The target is a MaoC-like domain-containing protein from Psychrobacillus, possibly a single domain of it: MNFIRQPNTTISRTLYETDIALFRTLSGNGNLEKALFADNRQLVMLAIGILNRTFNLEEFLVAVVAQKWKFYRKVKIGETLSVAYQILDNKTFGNKRYKYDIKIDLIVEENIVGAGIWGIMLNSKL

The starting design is a 73-residue minibinder: NDDAELNDEEALEFLERLKKIKYPSPSQLKTATRILLSPIISPAVKRRARKVASAAYIGGPRGESQLEMLESQ

Modelled complex:
Amino acid sequence: MNFIRQPNTTISRTLYETDIALFRTLSGNGNLEKALFADNRQLVMLAIGILNRTFNLEEFLVAVVAQKWKFYRKVKIGETLSVAYQILDNKTFGNKRYKYDIKIDLIVEENIVGAGIWGIMLNSKL
Amino acid sequence: NDDAELNDEEALEFLERLKKIKYPSPSQLKTATRILLSPIISPAVKRRARKVASAAYIGGPRGESQLEMLESQ
């Protein structure tokens, strides 16, 4: 059994008011006068962005096949998000298709504020 | 100027630059938001802006579909 050595190092991302404003505009939820906290869905997009850049997935991603998330507390403007990840499973299909299930922890100041499983299909092995 | 609204051409030029940015700045996120909310930007350019801004968060072309998947919850 091969141990897949994956970097757990992630790039941290500080949440600014402009992040919140953009996400609300993209999601169509309108503008709130007091946008102190990120939408939980925004945290997922930021975390996936960190992982895509860590794995350089842009060229290899065929599909996002599943995701499931839980959130334990809200994240506010000025807090810095980082991501811990672990590849839980991988499967090889014909025609160079590789499915990965990745456990993701959302971290602020060493506390897990959310967690999920992200299922992706790639056309190259990680 | 801070009060100037971008037209379609200026917005498209900005979006081509934003596509290449690994970590958008607060100023770039503000500009993207203004494009999405602008009364003078065409629906076609706004659709392009949504794809580009979503991709900037995801770091790849799946940004908009990822957002749609999350919104269906």

The site is mostly helical. The target offers greasy side chains (L22, F23, L26, M45, I48) bordered by polar ones (D19, S27, R41, R53), and the binder meets them with helices 2, 3 and 4 and nearby loops. All structures and binding outcomes here are computed, not measured. Each candidate is made from, and compared with, the best design so far, called the reference. Swapped positions are always the binder's.

True or false: P to K at position 61, with Q to Y at position 66, costs predicted binding. False; it gains greatly, and this candidate becomes the reference. In helix 4, Q66 lay against target I48 and hydrogen-bonded to target Q67. Y66 keeps I48 and reaches target V64 and W118, plausibly because a ring covers more nonpolar surface. Loop residue K61 only grazes target E58, though binder R62 now meets it. Neither swap can claim the credit alone.

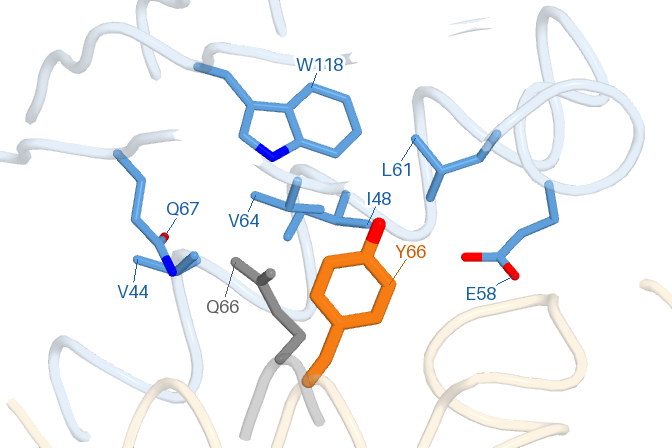
Q to Y at position 66 near target I48, V64, Q67 and W118, with the old side chain gray, the new one orange and target residues blue. Only one of the repeated predictions is pictured each time, with dashes for its possible hydrogen bonds; the discussion ignores those that don't recur across predictions.

Does K to R at position 30, with I to F at position 58, sacrifice binding strength? Yes, predicted strength falls. R30 in helix 2 settles against target T18, and F58 in helix 3 adds target F23 to M45. However, the backbone hydrogen bonds from binder 58 to target N52 and binder 57 to target R53 disappear, suggesting that helix 3 is nudged out of place.

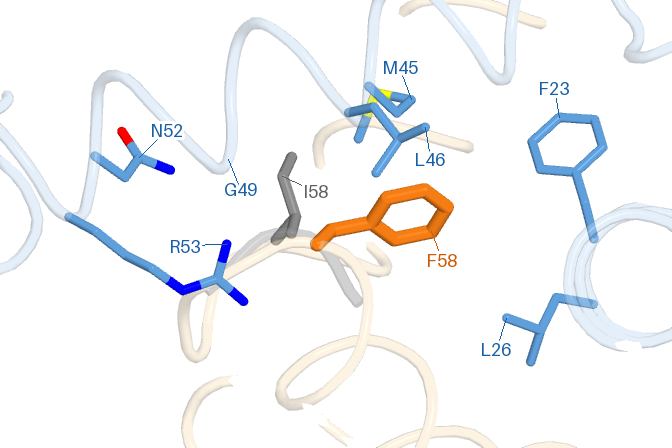
I to F at position 58 near target F23, M45 and N52.

Does L to F at position 67 make this a weaker binder? Yes, weaker in the prediction. From helix 4, leucine already touches target F23, L26 and M45. The ring adds target S27, but binder Y57 loses target D19 and Q42. The space may suit leucine's shape better.

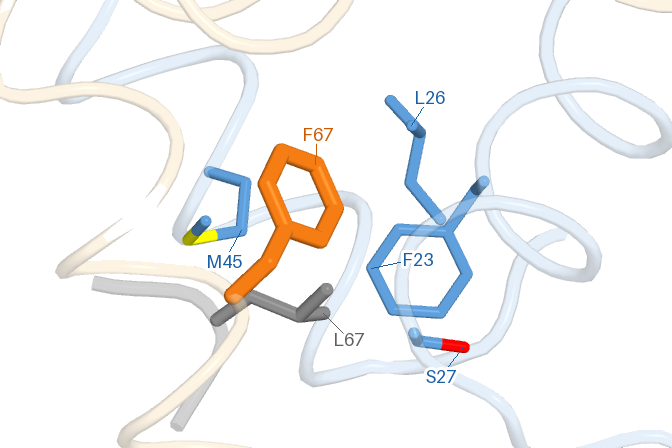
L to F at position 67 near target F23, L26, S27 and M45.

Is A to F at position 56 likely to strengthen binding? No, it is predicted to weaken it sharply. A56 in helix 3 hydrogen-bonds through its backbone to target R53. The candidate has no reliable bound structure, so crowding is only a guess.

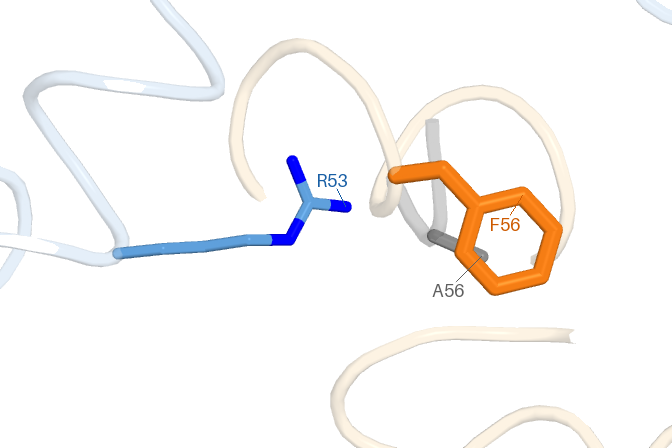
A to F at position 56, laid onto the earlier design's pose beside target R53.

Does A to L at position 32, with K to P at position 61, undermine what the reference does well? Yes, severely, as modelled. Position 32 in helix 2 goes from no lasting contact to touching target L22, and the restored proline rests on target E58. Binder L29 loses L22, so the new leucine may just displace a neighbor. Binder Y57 also loses hydrogen bonds to target D19 and R53.

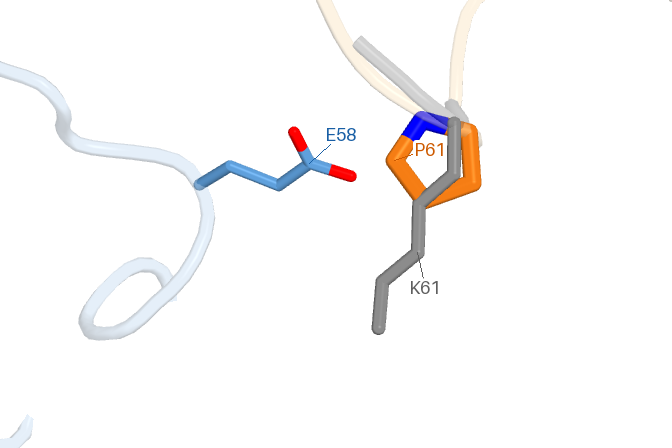
K to P at position 61 beside target E58.

Would you keep E to L at position 71 or drop it? Keep it; predicted binding improves greatly, making this the new reference. The glutamate in helix 4 hardly reached target S27 and R41, whereas leucine sits against both. An acid might seem the natural partner for arginine, but arginine's stem is nonpolar, and covering it probably pays better than a loose charge pairing.

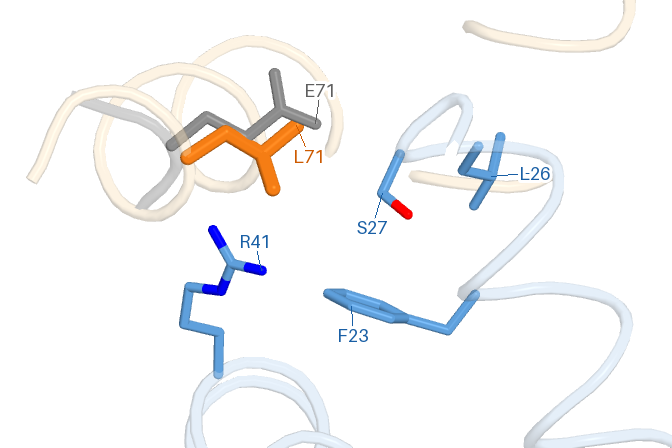
E to L at position 71 near target S27 and R41.

True or false: Y to M at position 57 costs predicted binding. False; it is roughly retained, and the reference stands. Y57 in helix 3 hydrogen-bonds to target D19 and Q42 and touches L22, M45 and L46. Methionine instead contacts target F23 and M45, while binder A53 gains target L22 and L26. Nonpolar packing apparently compensates, so losing the D19 bond cannot by itself explain other candidates' setbacks.

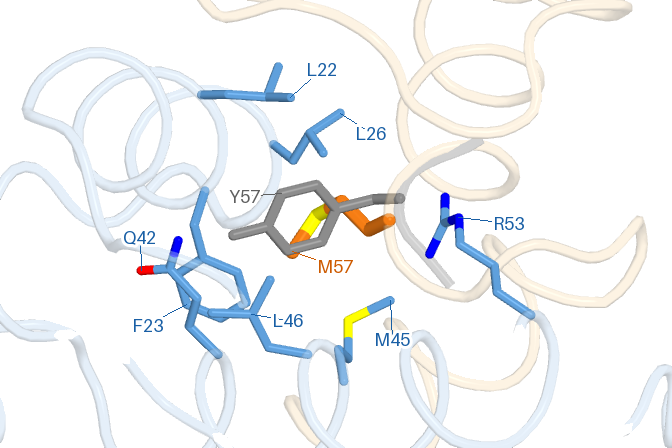
Y to M at position 57 near target L22, F23, Q42 and M45.

Does Y to Q at position 23, with S to W at position 54, sacrifice binding strength? Yes, the predicted loss is large. Loop residue 23 gives up its hold on target R53 and merely brushes S12 and R13. In helix 3, tryptophan reaches target F23, L26 and M45, where serine made little contact. Binder L29 and T33 lose target L22 and A21, respectively, so the bulk may be shifting helix 2.

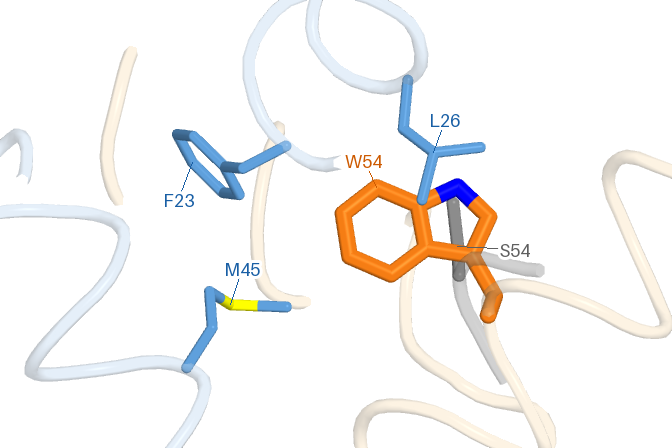
S to W at position 54 near target F23, L26 and M45.

Does L to F at position 36 make this a weaker binder? Yes, much weaker by prediction. This helix 2 residue keeps target T25 and L26 and adds L22, while binder Y57 loses packing against target D19. These small changes do not explain so large a drop.

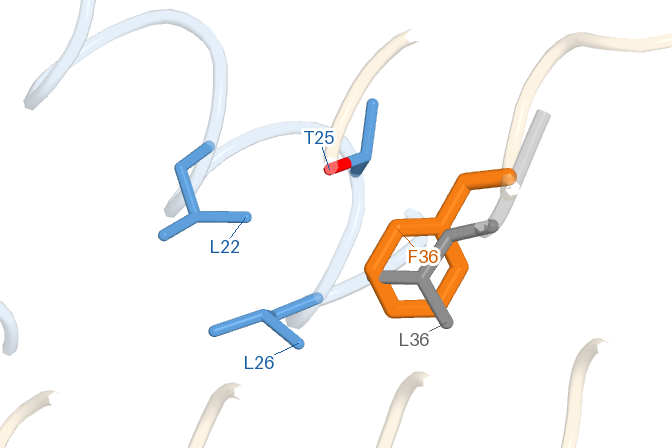
L to F at position 36 near target L22, T25 and L26.

Is K to W at position 22, with L to F at position 37, likely to strengthen binding? No, computed binding is far weaker. Loop residue 22 keeps its backbone bond to target R53 and now lies against it too. In helix 2, F37 leaves target T25 for G30 and L32, possibly a poor trade, though either swap could be responsible.

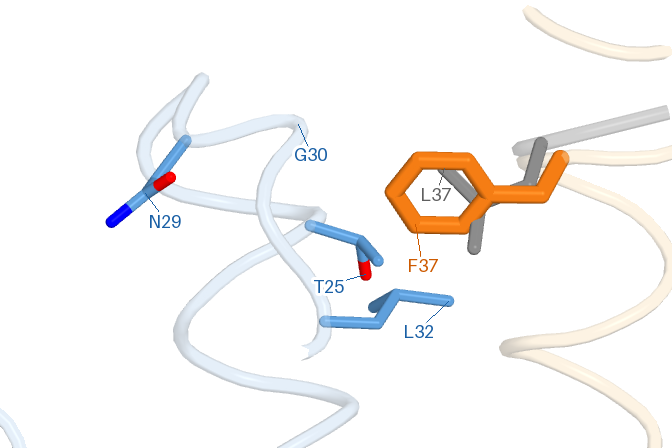
L to F at position 37 near target T25, G30 and L32.

Does K to R at position 22, with S to Q at position 54, undermine the reference? Yes, heavily, in the prediction. R22 adds packing and a hydrogen bond to the backbone of target R53, and Q54 reaches target L26. Yet binder L36 loses L26 and binder L67 loses target F23. A longer polar side chain may disturb this greasy patch.

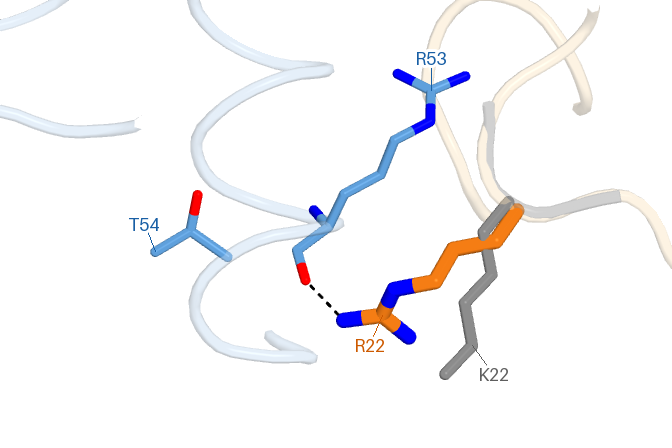
K to R at position 22 near target R53 and T54.

Would you keep T to I at position 33, with K to G at position 61, or drop the pair? Drop it; predicted binding suffers badly. I33 in helix 2 adds target L22 to A21. Glycine keeps the backbone bond to target E58 but loses the packing that lysine makes there in this reference, and may loosen the loop. Binder L36 and L71 also lose target L26 and R41, respectively.

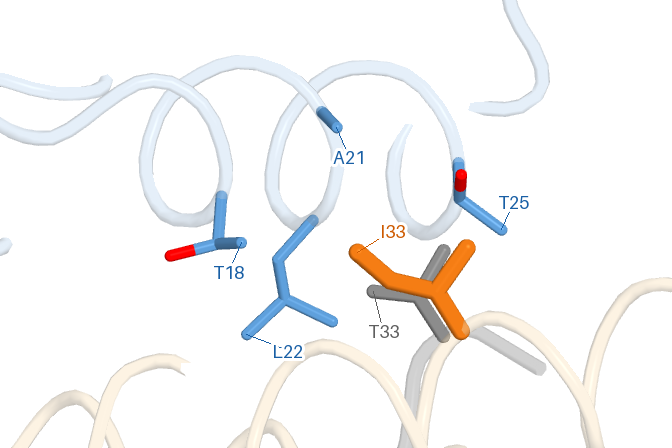
T to I at position 33 near target A21 and L22.

True or false: T to N at position 33, with R to F at position 50, costs predicted binding. True, a great deal. N33 trades target A21 for L22 and a hydrogen bond to T25. In helix 3, F50 still touches target L26 but cannot replace arginine's hydrogen bond to its backbone, which may matter.

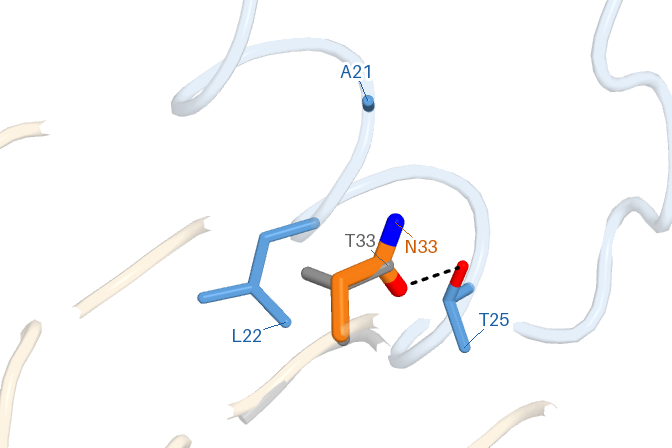
T to N at position 33 near target A21, L22 and T25.

Does R to F at position 50, with Y to L at position 66, sacrifice binding strength? Yes, predicted strength plunges. The bond to target L26 goes again. L66 touches target M45 and I48 but loses V64 and tyrosine's hydrogen bonds to Q67 and W118. Both swaps remove polar anchors, a plausible shared cause.

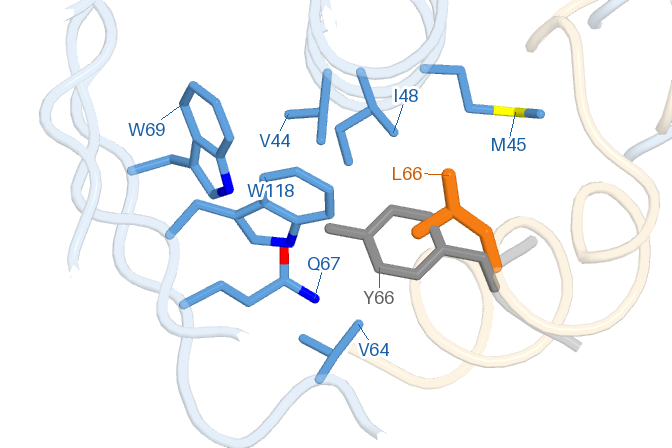
Y to L at position 66 near target M45, I48, V64, Q67 and W118.

Does K to V at position 22, with L to I at position 29, make this a weaker binder? Yes, it is predicted to be weaker. V22 keeps the backbone bond to target R53 and adds packing, while I29 in helix 2 spreads from target L22 to T18 and D19. Binder Y57 and L71 lose packing on target Q42 and R41, respectively, perhaps outweighing those gains.

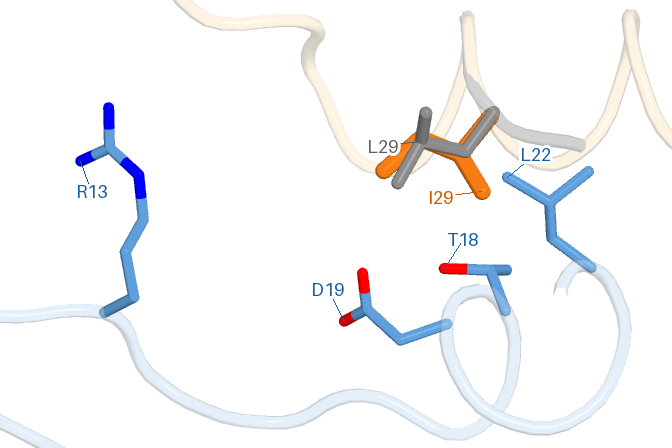
L to I at position 29 near target T18, D19 and L22.

Is A to F at position 56 likely to strengthen binding now that L71 is present? No, the prediction is again far weaker. This time the ring finds target L22 and the backbone bond to R53 survives. But binder Y57 loses target D19 and binder T33 loses target A21, suggesting that the ring fits only by unsettling its surroundings.

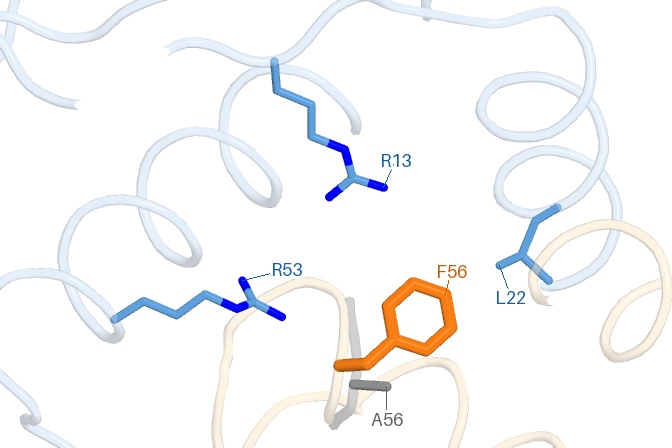
A to F at position 56 near target R13, L22 and R53.

The best design overall carries K61, Y66 and L71 and is predicted to bind far better than the start, with a confidently modelled interface: NDDAELNDEEALEFLERLKKIKYPSPSQLKTATRILLSPIISPAVKRRARKVASAAYIGGKRGESYLEMLLSQ

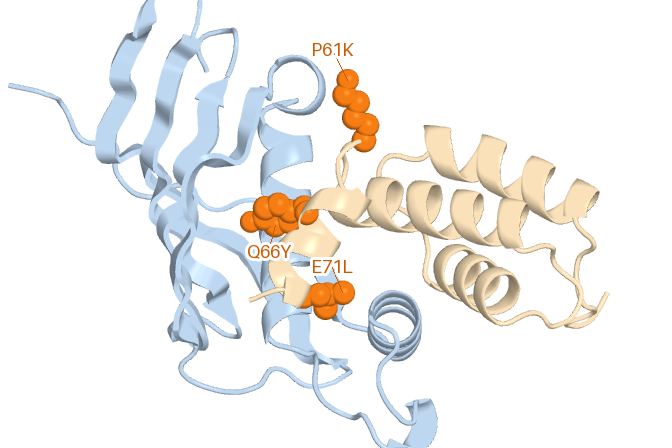
The final complex, with the target pale blue, the binder pale orange and side chains that differ from the start as orange spheres.

For this target, the predictions favor leucine-sized nonpolar side chains: binder L36 and L67 around target L26, and L71 against target S27 and R41. Binder L29, L37, I58 and L70 extend that surface. Position 57 accepts tyrosine or methionine against target M45, while position 56 does better with alanine.

At the edges, the favored design pairs packing with hydrogen bonds: binder Y66 with target I48, V64, Q67 and W118, R50 with target L26, and K61 with target E58. These preferences are less certain, because they come from paired swaps. Backbone bonds from binder 22, 56 and 58 hold target R53 and N52.

The predictions argue against phenylalanine at 36, 56 and 67, and more tentatively against enlarging 54 or removing the hydrogen-bonding side chains at 50 and 66. A new contact is no guarantee of a predicted gain, especially when it costs existing ones.